# Side-chain replacements in a nanobody against an actinomycete oxidoreductase

The target is an oxidoreductase from Actinomycetes. Its site is built mainly of strands and loops, offering exposed backbone, aromatic rings and scattered charges to a 121-residue nanobody.

Target sequence: MTAVDSHAEPKLRWRVARVVHSKPETGSAQTIGLAVPGWGGHLSGQHIDLKLTAEDGYSAQRSYSLSRPADGERIELTVQRIDDGEVSPYLTGLVAGDEIELRGPIGGWFAWRPDEDVRVLLVGGGSGIVPLMAMLRQRVVVGSADFRLVYSVRSPDDVYYAQELERLERECDWLQIALVYTRVAAPQTIRPAGRVRPADLAPKEWVPADGGHVYVCGPTGFVESVTATLIEQGHQPSAIRTERFGPSNERRNDKS

Starting nanobody: EVQLVESGGGLVQPGGSLRLSCAASGFIFGNSMMGWFRQAPGQEREFVAAIDAEVGYTDYSDSAEGRFTISRDNAKNTVYLQMNSLKPEDTGVYFCARRNGEQGGSYWDVWGQGTQVTVSS

Co-folded model of the target and the binder:
Amino acid sequence: MTAVDSHAEPKLRWRVARVVHSKPETGSAQTIGLAVPGWGGHLSGQHIDLKLTAEDGYSAQRSYSLSRPADGERIELTVQRIDDGEVSPYLTGLVAGDEIELRGPIGGWFAWRPDEDVRVLLVGGGSGIVPLMAMLRQRVVVGSADFRLVYSVRSPDDVYYAQELERLERECDWLQIALVYTRVAAPQTIRPAGRVRPADLAPKEWVPADGGHVYVCGPTGFVESVTATLIEQGHQPSAIRTERFGPSNERRNDKS
Amino acid sequence: EVQLVESGGGLVQPGGSLRLSCAASGFIFGNSMMGWFRQAPGQEREFVAAIDAEVGYTDYSDSAEGRFTISRDNAKNTVYLQMNSLKPEDTGVYFCARRNGEQGGSYWDVWGQGTQVTVSS
């Protein structure tokens, strides 16, 4: 039993998690289930920090979004392998029974709370879909908002959660999905390959009237471009919540 | 366009206090985790403290914990570092930074120019 230190700030502590399964999500990404003893839950949209420590004491930390609402002491990540990365090659090679250190949940601002909105717009670039998928999965269970997902990805082979997204759009009348292929369009699509455009973000009926929220997650350039477009379309900055990661298409930053 | 500007550094005796400020512009400040780093001459930058956009989510280096307090005022687009019980080893240039770090990221992509803190008798 440890006495509470009345002058200390609350602090997230590193804890050991056990891999319970790992499965391919794409040819280069793995979805990894973890058991975390003592996990107290999280909001959809939150992330965790992972730490790997080498035998010589060098350590690397990386943040990963939680891909699913809390399920008791179970959490889930989806990890894109970066070949020359310090962390993702190790994580994508984990098998059931392996252990890693993590801390969380982190990110109270980028979190969807059911029943606060009539409409929710989700805008994801690449692996930025991961925290947005947690929100979609939660909406299947609770809440009444209409959702629109704009998911920008290079090619059909790179789509995370493809079968589940197809099923949800077919089965759920509250969900619209717009897949935006930036490099290679799917064979049957009319939209040419290209970046997200203003028309993708705000079909006329999706401009928030009463403070609905927009969640944007993806590479830094993607998030900044999408956010600027949303503001120009009339979204209030306070209604736009963002999470971003490294420059688009770069590994571990150019020279750092 | 994106800019972080630190202020509040100076010369102080051991045991003294300083409050650093970092004014942010060019991005939605209320969406970003912010942090403070410091760098002594000839040394690498080292982490001091971080604060999430949600109030109350903070992290500190071992050397800062218990002596320094990070805070933010989203209405003023400003992050602060209250430094108490200063020691000579706290001497250095203090930088404000914006966190970039989800989905395999864990780095700081925007930096200020820094403010000098000197602790000497």

All structures and binding outcomes here are computed predictions, not measurements. Residues are numbered sequentially along each chain, not by an antibody scheme. Each mutant is made from and compared with the template, the best design so far.

## Asp52Asn

In the binder's CDR2, Asp52 hydrogen-bonds to the backbone of target Gly107 and Gly108. As a result of Asp52Asn, predicted affinity is reduced, and aspartate stays. The mutant has no reliable pose. Asparagine is similar in size, so the negative charge may be what suits this loop.

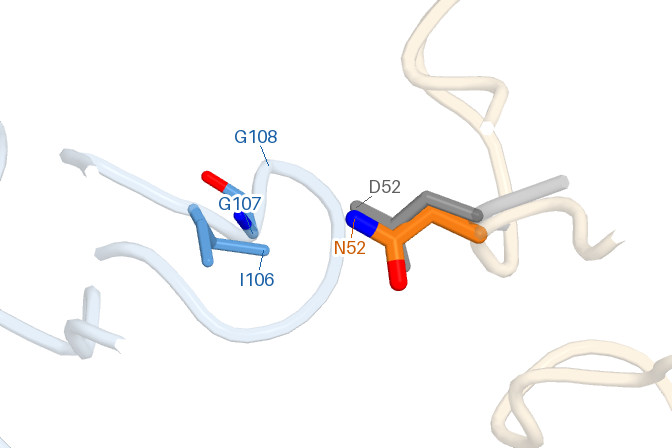
Asp52Asn, with the old side chain in gray, the new one in orange, and target Ile106, Gly107 and Gly108 in blue. Here and below, any dashes link polar atoms that lie close in one sampled model; the description keeps to bonds found in a majority of the models.

## Gly104Arg

The backbone of CDR3 Gly104 hydrogen-bonds to target Arg62 and Ser63. If Gly104Arg goes ahead, the template is expected to remain the better binder. The mutant cannot be placed with confidence; backbones this close probably leave little room for a side chain.

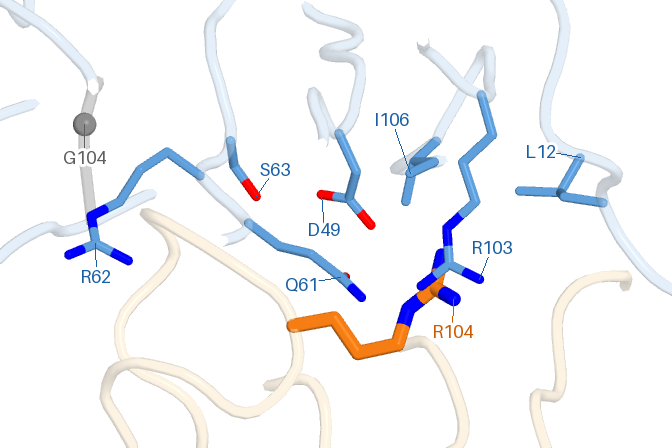
Gly104Arg laid onto the template's pose, near target Gln61, Arg62, Ser63 and Arg103.

## Glu54Ala and Val55Thr

In CDR2, Glu54 rests against target Gly108, while Val55 makes no lasting contact. The double mutant performs far better than the template in the predictions and takes its place.

The pose shifts: Ala54 lies against target Gly107 and Gly108, and Thr55 grazes target Gln46, Pro105 and Gly107. Binder Met33 and Asp52 gain packing against target Ile106, while binder Asn31 rearranges its contacts. A small side chain may let CDR2 settle closer to the glycine loop, but neither replacement is tested alone.

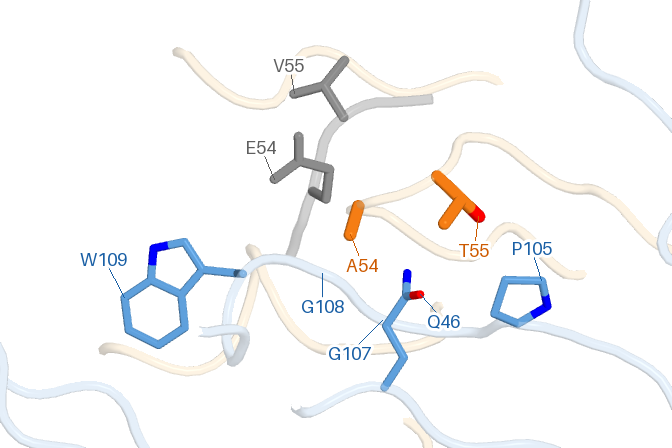
Glu54Ala and Val55Thr, with target Gln46, Pro105, Gly107 and Gly108.

## Gly56Lys

Binder Gly56 only brushes target Glu9 and Pro10. After Gly56Lys, computed affinity is lower, so glycine stays. The lysine skims target Ala8 and Glu9 without forming a salt bridge. The pose moves and binder Met33 and Asp52 leave target Ile106, a loss that new CDR1 contacts apparently do not repay.

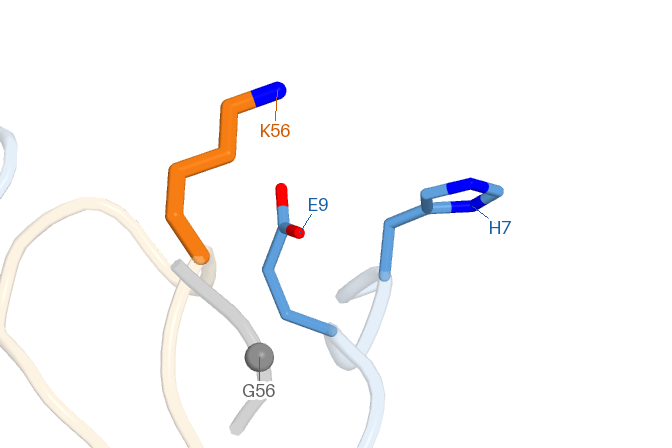
Gly56Lys, with target His7 and Glu9.

## Gly56Gln

A neutral side chain now replaces the same glycine beside target Glu9 and Pro10. Gly56Gln costs predicted affinity, and the template is unchanged. Glutamine makes only glancing contact with target Glu9 and Gly108, and the pose again shifts at the expense of packing on target Ile106. This shared pattern suggests a problem of bulk or backbone shape more than charge.

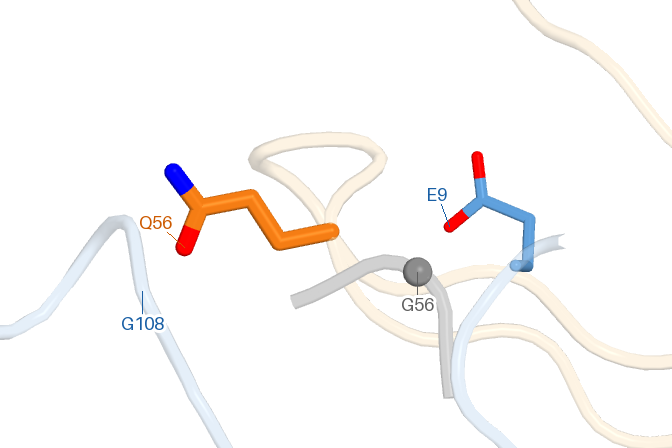
Gly56Gln, with target Glu9 and Gly108.

## Trp108His

CDR3 Trp108 leans on target Asp254. If histidine replaces it, the template is predicted to be by far the better binder, so tryptophan stays. No dependable pose emerges. The old contact hardly explains so large a loss; the bulky ring may help support CDR3 itself.

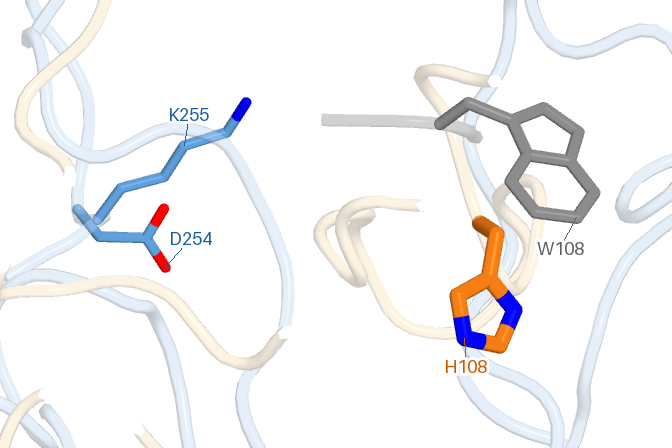
Trp108His, with target Asp254 and Lys255.

## Asp52Ala and Tyr107Asp

Binder Asp52 touches target Ile106 and hydrogen-bonds to the target's Gly107 backbone. Binder Tyr107 lies against target Gly246 and bonds to its backbone. The modelled mutant performs far worse than the template and is dropped. Its pose is uncertain. Losing the Asp52 carboxylate may hurt, as Asp52Asn suggests, but the effects cannot be separated.

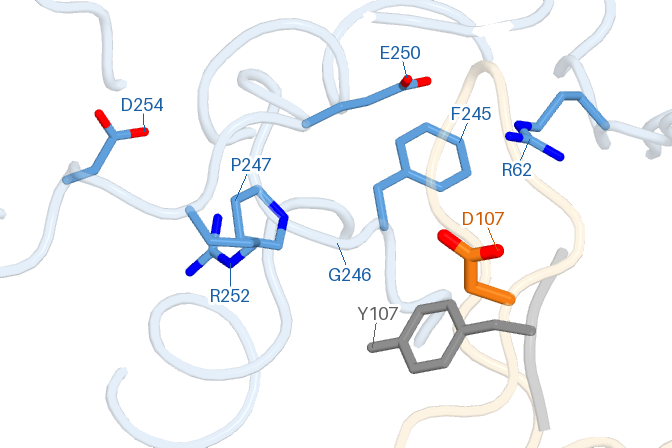
Tyr107Asp, with target Phe245, Gly246, Pro247 and Glu250.

## Gly101His

CDR3 Gly101 has only faint contact with target Ser63 and Arg244. After Gly101His, predicted affinity is higher, and this mutant becomes the template.

The ring nestles among target His47, Ser63, Tyr64 and Glu243 and hydrogen-bonds to target Ser65. Binder Gln103 gains contacts, while binder Arg99 and Glu102 give some up. Histidine probably fills a partly polar hollow that glycine leaves empty.

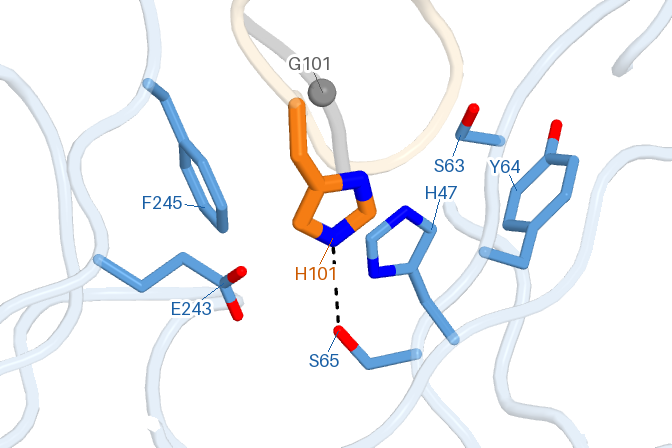
Gly101His, with target His47, Ser63, Tyr64, Ser65 and Glu243.

## Asp59Gly and Gly104Ala

Binder Asp59 forms a salt bridge with target Arg103, and binder Gly104 bonds through its backbone to target Arg62 and Ser63. As a result of these replacements, much of the predicted affinity is lost, and neither is kept. With no trustworthy pose, the cause could be the missing charge, the added methyl group or both.

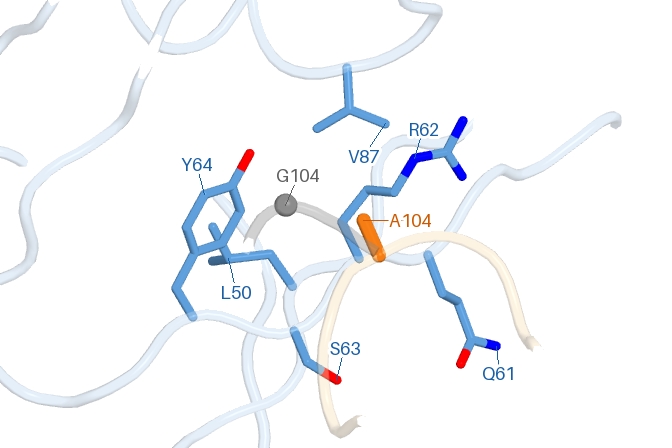
Gly104Ala laid onto the template's pose, near target Arg62, Ser63 and Tyr64.

## Gly104Ser

Here binder Gly104, the partner of target Arg62 and Ser63, changes alone. If serine goes in, the template is expected to bind far better than the mutant, so it stands. Again the pose is unresolved. Every mutant with a side chain here falls behind, suggesting a need for glycine's small size or backbone freedom.

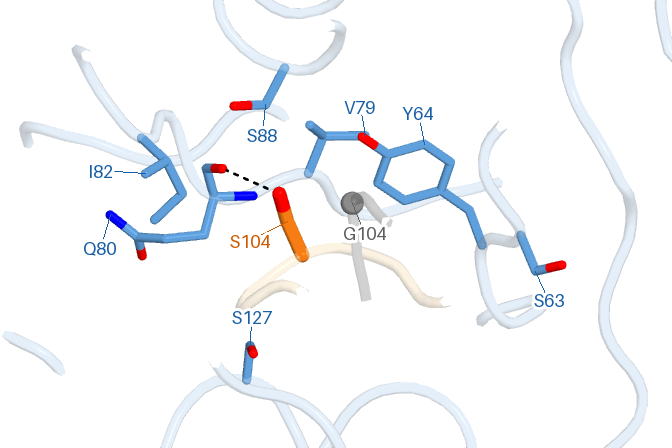
Gly104Ser, with target Ser63, Tyr64, Val79 and Gln80.

## Thr58Tyr and Glu102Leu

Binder Thr58 touches target Glu9, pairs its backbone with target Pro10 and Leu12, and bonds its hydroxyl to that proline's backbone. Binder Glu102 rests on target Phe245. In the predictions, this mutant performs worse than the template and is set aside.

Tyr58 keeps the backbone pairing and lies against target Pro10 and Lys11, but lacks threonine's side-chain bond. Leu102 still meets target Phe245, while binder Tyr107 loses its bond to target Gly246. Lost hydrogen bonding may explain the decline, with either replacement responsible.

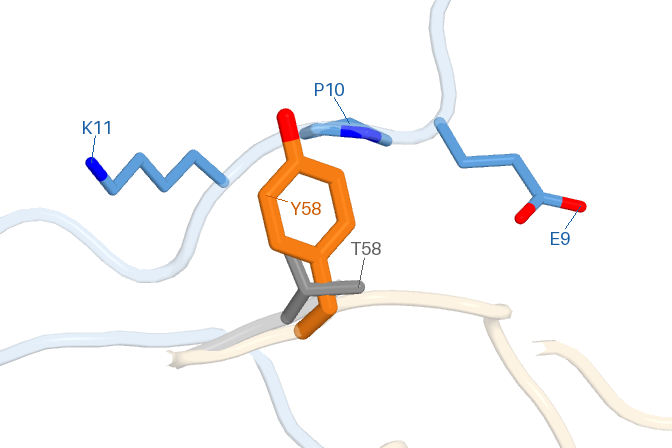
Thr58Tyr, with target Glu9, Pro10 and Lys11.

## Tyr57Gly

CDR2 Tyr57 sits against target Pro10, Leu12 and Pro105. After Tyr57Gly, computed affinity is higher, giving a new template.

Gly57 scarcely reaches target Pro10 and Leu12. Binder Arg99 regains a hydrogen bond to target Ser63 and binder Ser106 gains one to target Asn253, while binder Asn31 and Ala54 lose contacts. These exchanges do not clearly explain the gain; removing the ring may relieve crowding.

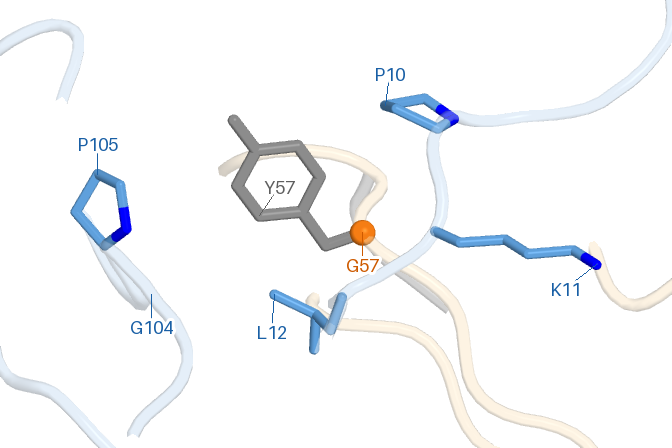
Tyr57Gly, with target Pro10, Leu12 and Pro105.

## Tyr107Gln and Trp108Asn

Binder Tyr107 now just brushes target Asn253, as binder Trp108 does target Asp254 and Lys255. With both replaced, predicted affinity falls sharply, and the template stays.

Gln107 grazes target Arg251, Asn108 has no stable contact, and the bonds just gained by binder Arg99 and Ser106 disappear. Both mutants lacking Trp108 fare badly, consistent with a structural role, although Tyr107Gln may contribute here.

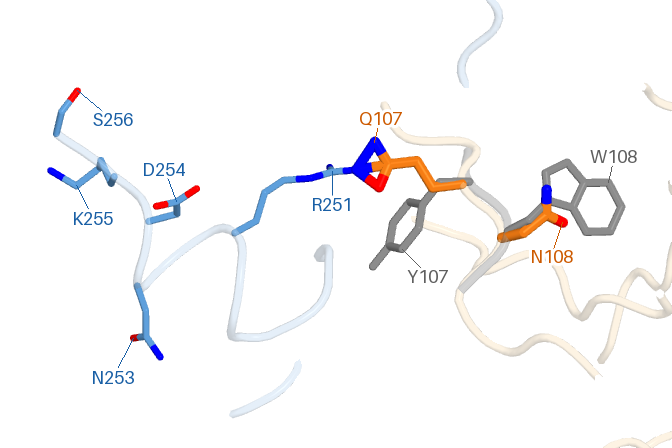
Tyr107Gln and Trp108Asn, with target Arg251, Asn253, Asp254 and Lys255.

## Glu102Asp and Tyr107Thr

Binder Glu102 touches target Phe245 and forms a salt bridge with target Arg251; binder Tyr107 skims target Asn253. If both replacements go ahead, the template is predicted to be outperformed, so both are carried forward.

Asp102 gives up the salt bridge, fits against target Phe245 and Gly246, and hydrogen-bonds to the latter's backbone. Thr107 makes no persistent contact, and binder Asn31 and Ala54 recover their lost ones. The shorter acid may suit this loop better, though the credit belongs to the pair.

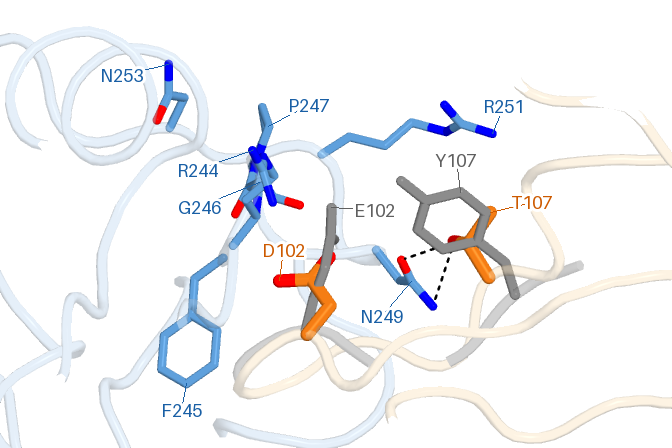
Glu102Asp and Tyr107Thr, with target Phe245, Gly246, Arg251 and Asn253.

## Gln103Phe

CDR3 Gln103 lies against target Tyr64 and Phe245, hydrogen-bonding to the target's Ser65 side chain and its Ser65 and Thr78 backbone. The modelled Gln103Phe mutant performs far worse than the template, so glutamine stays.

Phenylalanine keeps the aromatic neighbors but cannot make those bonds, and binder His101 loses its hold on target Tyr64 and Ser65. The pocket appears to need a polar partner despite its aromatic walls.

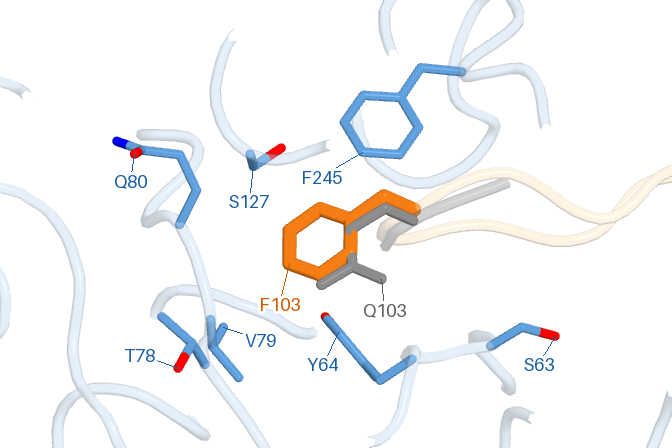
Gln103Phe, with target Tyr64, Thr78 and Phe245.

## Thr55Asn

Binder Thr55 lightly touches target Pro10, Gln46, Pro105 and Gly107. After Thr55Asn, predicted affinity is much lower, and threonine stays. Asn55 grazes only target Pro10, the pose shifts, and binder His101 parts from target Tyr64. Such faint contacts explain little, but threonine's compact, branched shape may help seat CDR2.

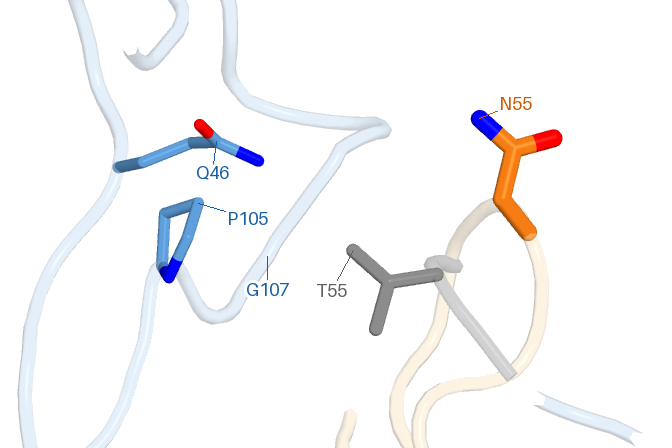
Thr55Asn, with target Gln46, Pro105 and Gly107.

## The resulting design

The best design overall carries Glu54Ala, Val55Thr, Tyr57Gly, Gly101His, Glu102Asp and Tyr107Thr. It is predicted to bind far better than the starting nanobody, with a confidently modelled interface.

Final sequence: EVQLVESGGGLVQPGGSLRLSCAASGFIFGNSMMGWFRQAPGQEREFVAAIDAATGGTDYSDSAEGRFTISRDNAKNTVYLQMNSLKPEDTGVYFCARRNHDQGGSTWDVWGQGTQVTVSS

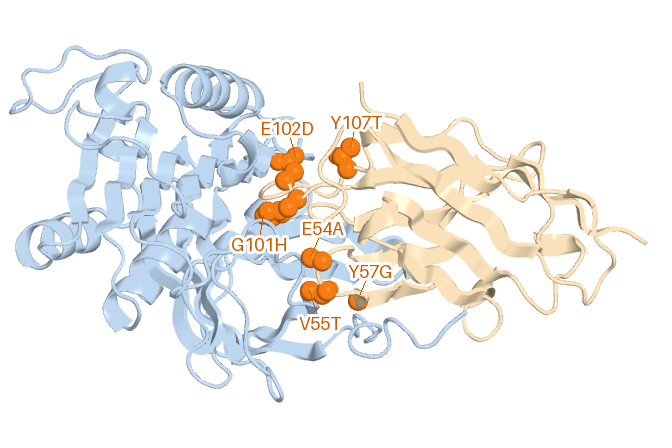
The whole final complex, with the target in pale blue, the binder in pale orange and side chains that differ from the start as orange spheres.

## What this target wants from a binder

In CDR3, the predictions favor polar side chains that both pack and hydrogen-bond: His101 and Gln103 around target Tyr64 and Ser65, and Asp102 at target Gly246. Binder Gly104 and Gly105 pair with the backbone of target Ser63. Binder Trp108 seems worth keeping despite its sparse contacts, whereas position 107 need not be aromatic.

In CDR2, they favor compact residues: Asp52, Ala54 and Thr55 along the target's Ile106 to Gly108 loop, glycines at 56 and 57, and Thr58 against the backbone of target Pro10 and Leu12. Modelled salt bridges join binder Asp59, Glu65, Arg72 and Arg99 to target Arg103, Lys11, Asp5 and Asp49 respectively, though none is tested alone.

The predictions argue against side chains at binder positions 56 and 104, removing the charge at 52, asparagine at 55, and trading the amide of Gln103 for a nonpolar ring.